Designing a nanobody against a response regulator receiver protein

A phenylalanine sits on a helix of our target, a response regulator receiver protein from Alphaproteobacteria, among a mix of hydrophobic and charged neighbors. This patch is where a 119-residue nanobody is modelled to bind. Every structure here is predicted, and every effect comes from comparing computed interfaces, with nothing measured in the lab.

The target sequence: MRLERLAYVDDDPDIREIARFALVELGGLDVRCWSGGAAFLAAAHDAWMPQMVLLDLGMPGLSGAEVVAAMRRDPTLRTVPVLVLTAVPDPARAVEGLGGVAGWLAKPFDPLRLAAAVRAVWVGREAQ

The starting nanobody: QVQLVESGGGLVQAGGSLRLSCAASGSINDRRVTGWYRQAPGKQRELVAAIFKFGFTLYADSVKGRFTISRDNAKNTVYLQMNSLKPGDTAVYYCNLFRTVNNIDEQYWGQGTQVTVSS

In silico complex, binder last:
């Protein structure tokens, strides 16, 4: 199945604008953005269901770990893959214990290459 | 509805310069990305440069250091200064405005302006 619908969760409005341009305009994806984990989790997701979530770990309020844990407890969201955005020196350690995320991407990201990187993760998960 | 009008294209010798202008009119809001794309015959349209409302800019690798995108907010006009032009820059250049209103993405395109760089 082709990746089409992508949720992007990040509290920085300028970074959300860059990501939307990169993913929608340059990447051709159908993207919806949330300014935080709580807003994302509170959304109904009945008329528009993400196939993957790009999640910033560095948000105030609910941490990335808390968001992933809440998704795994929600029957509608529990199987949705999460791709983590992080600036930490050891991303593998940072994502350890997050409940089986699909992978991570470094911040800062290159807007010209973001959509391709996201699609590469999506295709890699199809191999199972 | 937004209308975009490009100007400034033309014929120039390799090594020369041109400045393209993109004037926007209509229903314009503060959250927008304005960019320049180009399409040569038989090729896919490609991003050349983009400028965000907050000032962040992007450039294709092929034009970095030679092209500069800028904006005059008072005139709702975005410029592309093209220096050190090469024959490979020959294309129709299109202005594009990208924005999101209530989670709906909108794109507007100009008519295009021809740039021809002779050897």
């Amino acid at each position: 199945m082709r990746l089409e619908r992508l949720a992007y969760v990040d509290d920085d409005p300028d970074i959300r604008e860059i990501a939307r341009f990169a993913l929608v305009e340059l990447g051709g994806l159908d993207v919806r953005c949330w300014s935080g984990g709580a807003a994302f989790l509170a959304a109904a997701h009945d008329a528009w269901m993400p196939q993957m979530v790009l999640l910033d770990l560095g948000m105030p309020g609910l941490s990335g770990a808390e968001v992933v844990a809440a998704m795994r407890r929600d029957p509608t969201l529990r199987t949705v893959p999460v791709l983590v955005l992080t600036a930490v020196p050891d991303p593998a350690r940072a994502v350890e214990g997050l409940g089986g995320v699909a992978g991570w991407l470094a911040k800062p990201f290159d807007p010209l290459r973001l959509a391709a990187a996201v699609r590469a993760v999506w295709v890699g998960r199809e191999a199972q | 509805q937004v209308q975009l009008v490009e100007s400034g294209g033309g014929l120039v010798q390799a090594g020369g310069s041109l400045r393209l202008s993109c004037a926007a009119s209509g229903s314009i809001n503060d959250r927008r990305v304005t960019g320049w794309y180009r399409q040569a015959p038989g090729k896919q349209r490609e991003l050349v440069a983009a400028i965000f409302k907050f000032g962040f800019t992007l450039y294709a690798d092929s034009v970095k250091g030679r092209f500069t995108i800028s904006r005059d907010n008072a005139k709702n006009t975005v410029y592309l200064q093209m220096n050190s032009l090469k024959p490979g820059d020959t294309a129709v250049y299109y202005c594009n405005l990208f924005r999101t209103v209530n989670n709906i993405d909108e794109q507007y395109w100009g008519q295009g302006t021809q740039v021809t760089v002779s050897s």

Residues are numbered sequentially along each chain, without an antibody numbering scheme. That central phenylalanine is target Phe21, which meets the nanobody's framework and all three of its binding loops, CDR1, CDR2 and CDR3. Every mutation is in the nanobody, and each mutant is built on and compared with the current lead, initially the starting design.

Q: What does F54Y do in CDR2?

A: It is predicted to destabilize the complex. Binder Phe54 rests against target Asp14, Glu17 and Ile18. Tyrosine adds only a hydroxyl, which may be awkward beside those acidic side chains, but the mutant's structure is too uncertain to confirm that.

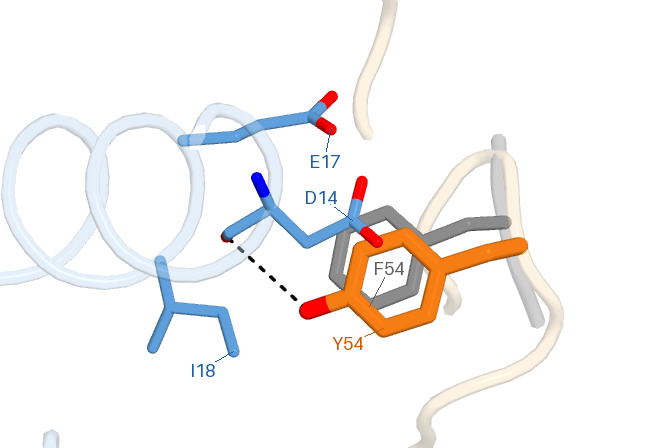
F54Y beside target Asp14, Glu17 and Ile18, with the old side chain in gray, the new one in orange and target residues in blue. Dashes in these pictures mark polar contacts in a single prediction; the text counts only contacts that most of the models share.

Q: How does F98H fare in CDR3?

A: This mutant ranks lower. Binder Phe98 lies across target Arg20, Phe21, Val24 and Glu25, whereas histidine only grazes Phe21, Val24 and Glu25. Binder Asn103 picks up a hydrogen bond to the backbone of target Cys33, but that apparently cannot make up for a smaller, more polar ring.

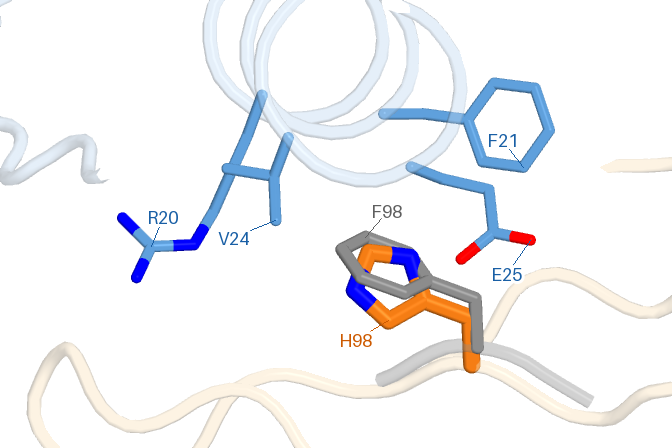
F98H with target Arg20, Phe21, Val24 and Glu25.

Q: What about F56I, in CDR2?

A: It ranks far lower. Binder Phe56 spans target Ile18 on the helix and Pro111 in a loop. Isoleucine is also hydrophobic, so the ring's reach or flat shape may be what matters, though the mutant cannot be placed reliably enough to tell.

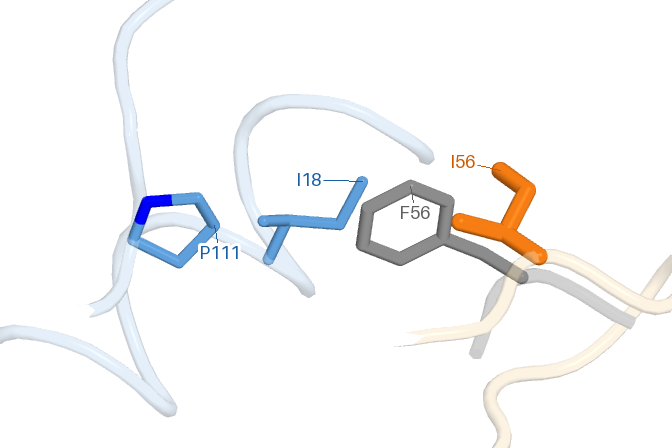
F56I with target Ile18 and Pro111.

Q: What happens with F52R, in the same loop?

A: The mutation is predicted to destabilize the complex severely. Binder Phe52 covers target Glu17, Ile18 and Phe21. Arginine could in principle pair with the glutamate, but no dependable arrangement emerges. A likely cost is putting a charge against the hydrophobic center of the site.

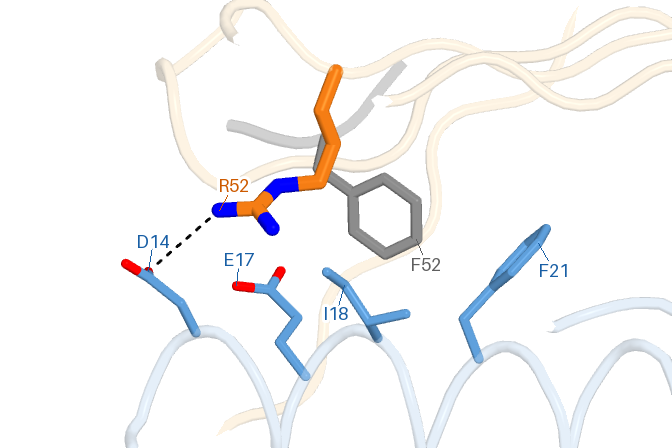
F52R with target Asp14, Glu17, Ile18 and Phe21.

Q: How does R32Y affect the design from CDR1?

A: It ranks much lower. Binder Arg32 only brushes target Glu17, and with tyrosine the prediction fails to settle on a clear binding geometry. So faint a starting contact does not explain so large a drop.

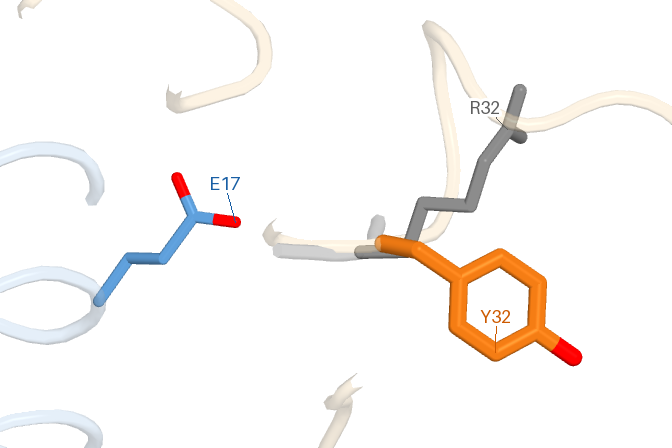
R32Y with target Glu17.

Q: What does the CDR3 pair N103D+Q107R do?

A: It is predicted to stabilize the complex, and this mutant becomes the current lead. Binder Gln107 hydrogen bonds to target Glu25, and arginine turns that into a salt bridge, a pairing of opposite charges. Position 103 skims target Arg20 both before and after. Meanwhile, framework Tyr37 gives up its hydrogen bond to target Glu25 and settles against Leu26. The salt bridge is a plausible source of the gain, but neither mutation is tested alone.

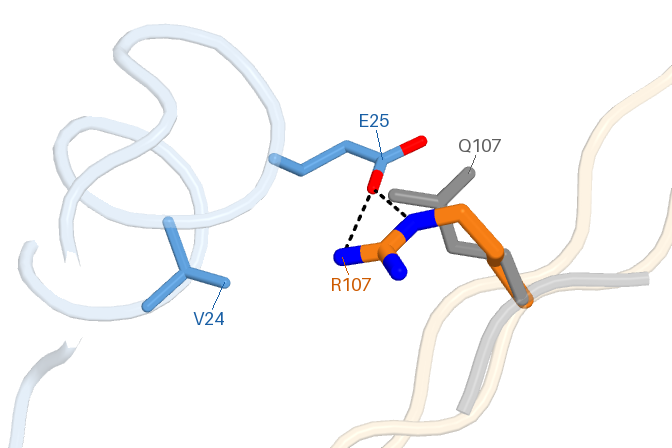
Q107R with target Val24 and Glu25.

Q: And T57A, in CDR2?

A: The mutant ranks lower. Neither threonine nor alanine keeps a lasting contact with the target, so the effect is probably indirect, perhaps through the shape of the loop. Binder Phe56 gains contact with target Pro111, but binder Tyr37 leaves target Leu26 and binder Asn96 loses its hydrogen bond to target Glu25.

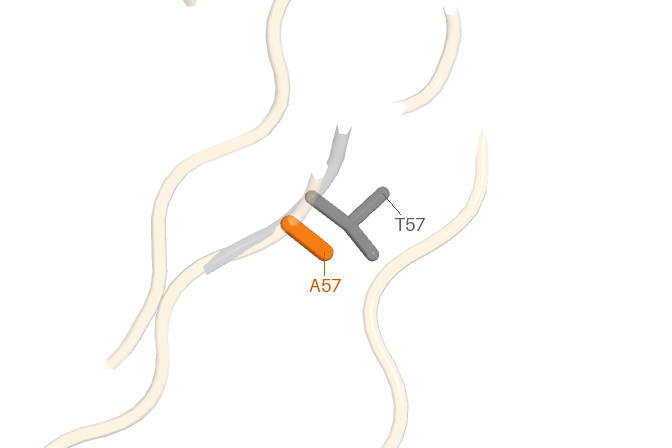
T57A, with no target residue near enough to draw.

Q: What comes of R32N in CDR1?

A: It ranks higher and is carried forward. Where arginine hardly reaches target Glu17, Asn32 hydrogen bonds to it through its own backbone. Next door, binder Arg31 now lies against Glu17 and forms salt bridges with both it and target Asp14. Binder Asn96 loses its bond to target Glu25, and binder Asp105 its contact with Val24. Given the tyrosine result, simply removing arginine is not enough; a compact polar residue may let the loop sit better.

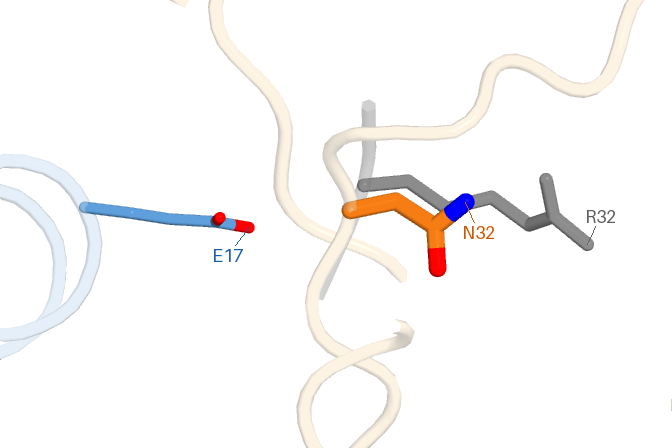
R32N with target Glu17.

Q: How does K53S play out in CDR2?

A: It is predicted to stabilize the complex and joins the current lead. Binder Lys53 has no consistent partner on the target, while serine hydrogen bonds to target Glu17 through both backbone and side chain. Its short hydroxyl seems well placed for a carboxylate close to the loop. Binder Leu58 also gains contact with target Leu112, although binder Asn32 lets go of Glu17 and binder Phe56 slips off Pro111.

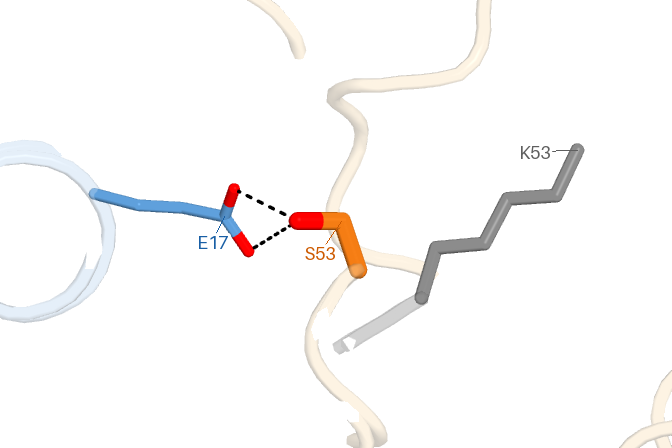
K53S with target Glu17.

Q: What is the effect of V33W in CDR1?

A: This mutant ranks far lower. Binder Val33 fits against target Glu17 and Phe21, and tryptophan keeps those contacts while adding Arg20. However, binder Phe98 loses its packing against target Arg20, Phe21 and Glu25. The bulky ring appears to crowd out its neighbor, a cost that renewed contact between binder Tyr37 and Glu25 does not offset.

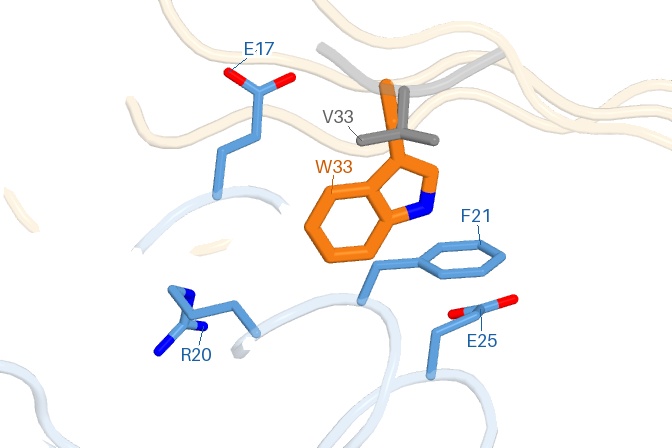
V33W with target Glu17, Arg20, Phe21 and Glu25.

Q: Where does F98G, in CDR3, rank?

A: Lower than the current lead. Glycine has no side chain to replace the ring's contacts with target Arg20, Phe21, Val24 and Glu25. Binder Val33 and the Ser53 backbone also lose touch with target Glu17, though binder Tyr37 and Phe56 gain contacts. Together with the histidine mutant, this suggests that the position needs a large nonpolar surface.

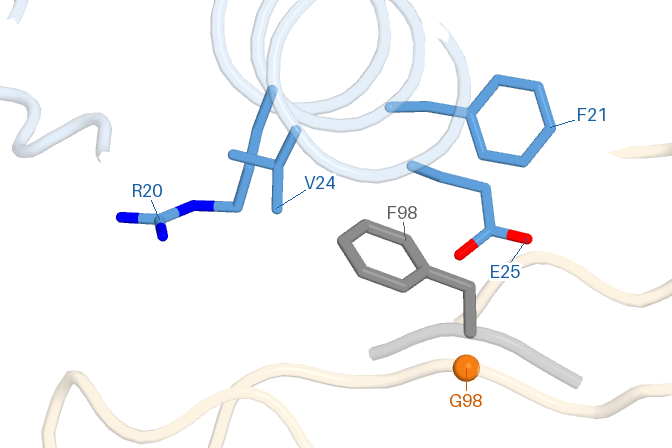
F98G with target Arg20, Phe21, Val24 and Glu25.

Q: What does D105Y do in that same loop?

A: It ranks about the same, so the current lead stays. Binder Asp105 forms a salt bridge with target Arg20 and, in this lead, touches Val24. Tyrosine keeps the Val24 contact and trades the salt bridge for a hydrogen bond to the backbone of target Val31, apparently an even exchange.

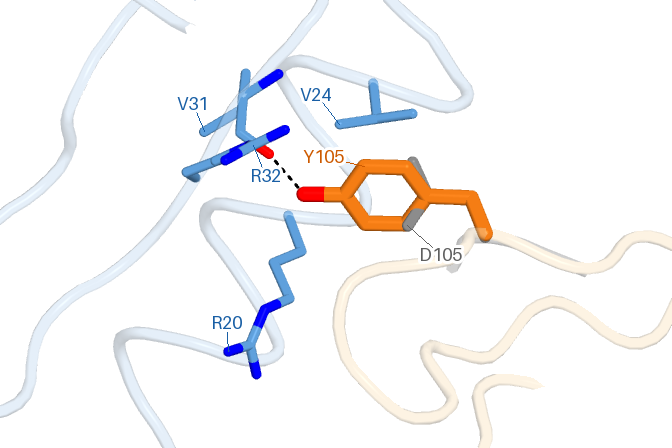
D105Y with target Arg20, Val24, Val31 and Arg32.

Q: How about V33L in CDR1?

A: It is predicted to destabilize the complex. Leucine still meets target Phe21 but loses valine's contact with Glu17. Both larger residues tried here do worse, which suggests a space suited to valine's compact, branched shape.

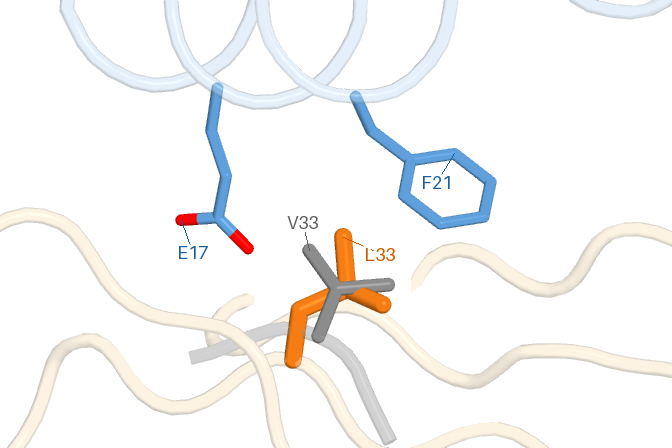
V33L with target Glu17 and Phe21.

Q: What follows from T100I in CDR3?

A: The design ranks lower. Binder Thr100 both leans on target Arg20 and hydrogen bonds to it, while isoleucine, lacking a hydroxyl, keeps only the packing. That lost bond is a likely cause, though other contacts shift too. For example, the backbone of binder Asp103 gains a bond to Arg20, while framework Leu47 comes away from target Phe21.

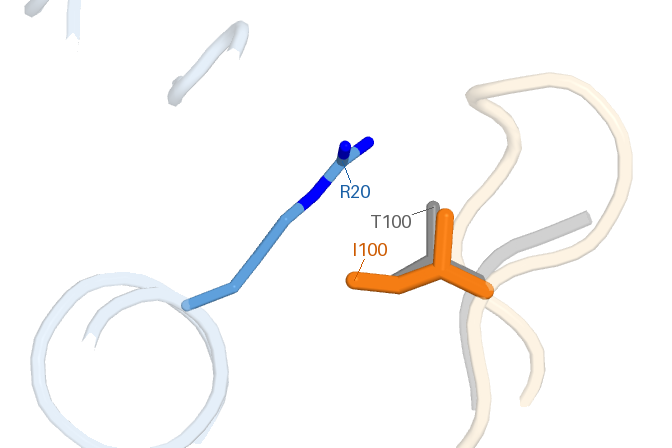
T100I with target Arg20.

Q: How does D105W fare in CDR3?

A: It is predicted to destabilize the complex. Tryptophan replaces the salt bridge to target Arg20 with broad packing across Arg20, Phe21, Val24 and Glu25. Binder Phe56 regains target Pro111, but binder Ser53 loses its hydrogen bonds to Glu17 and binder Leu58 leaves Leu112. Since tyrosine gives up the same salt bridge without penalty, these distant losses may be the better explanation.

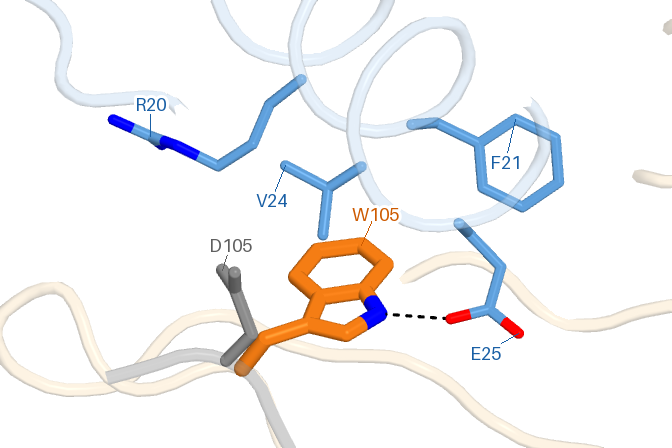
D105W with target Arg20, Phe21, Val24 and Glu25.

The best design overall carries R32N+K53S+N103D+Q107R. It ranks far higher than the starting nanobody, and its interface is predicted with confidence.

The final sequence: QVQLVESGGGLVQAGGSLRLSCAASGSINDRNVTGWYRQAPGKQRELVAAIFSFGFTLYADSVKGRFTISRDNAKNTVYLQMNSLKPGDTAVYYCNLFRTVNDIDERYWGQGTQVTVSS

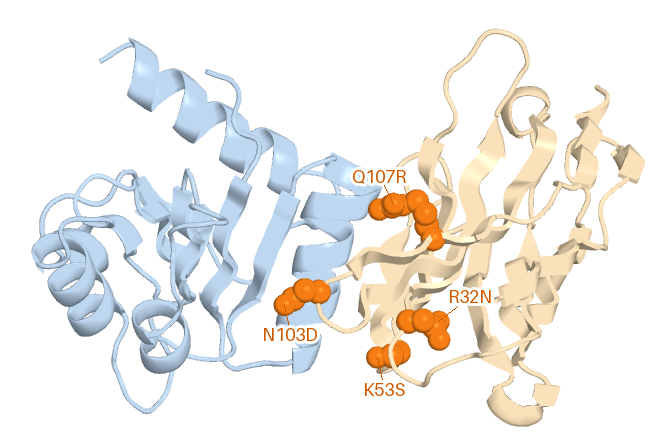
The whole final complex, with the target in pale blue, the binder in pale orange and the side chains that differ from the start as orange spheres.

For this target, the predictions favor a hydrophobic center built on phenylalanines. Binder Phe52, Phe54 and Phe56 gather around target Ile18, while binder Phe52, Phe98 and the compact Val33 meet target Phe21, supported by Leu47 and Ala50. At the edges, binder Tyr37 covers target Leu26, and binder Leu58 covers Pro111 and Leu112.

Around that center, they favor polar partners for the target's charges. Binder Arg31 pairs with Asp14 and Glu17, a small Ser53 bonds to Glu17, and Arg107 pairs with Glu25. Target Arg20 is met by binder Thr100, Asp105 and, in the final model, a salt bridge from Asp103, while target Arg113 pairs with binder Asp61. Binder position 32 does best with asparagine among the residues tried, and position 105 tolerates tyrosine.

The predictions argue against replacing the binder's interface phenylalanines, enlarging Val33, placing tyrosine at 32 or tryptophan at 105, and swapping Thr57 or Thr100 for nonpolar residues. A bulky side chain can touch more of this target and still rank lower when the rest of the interface loses its fit.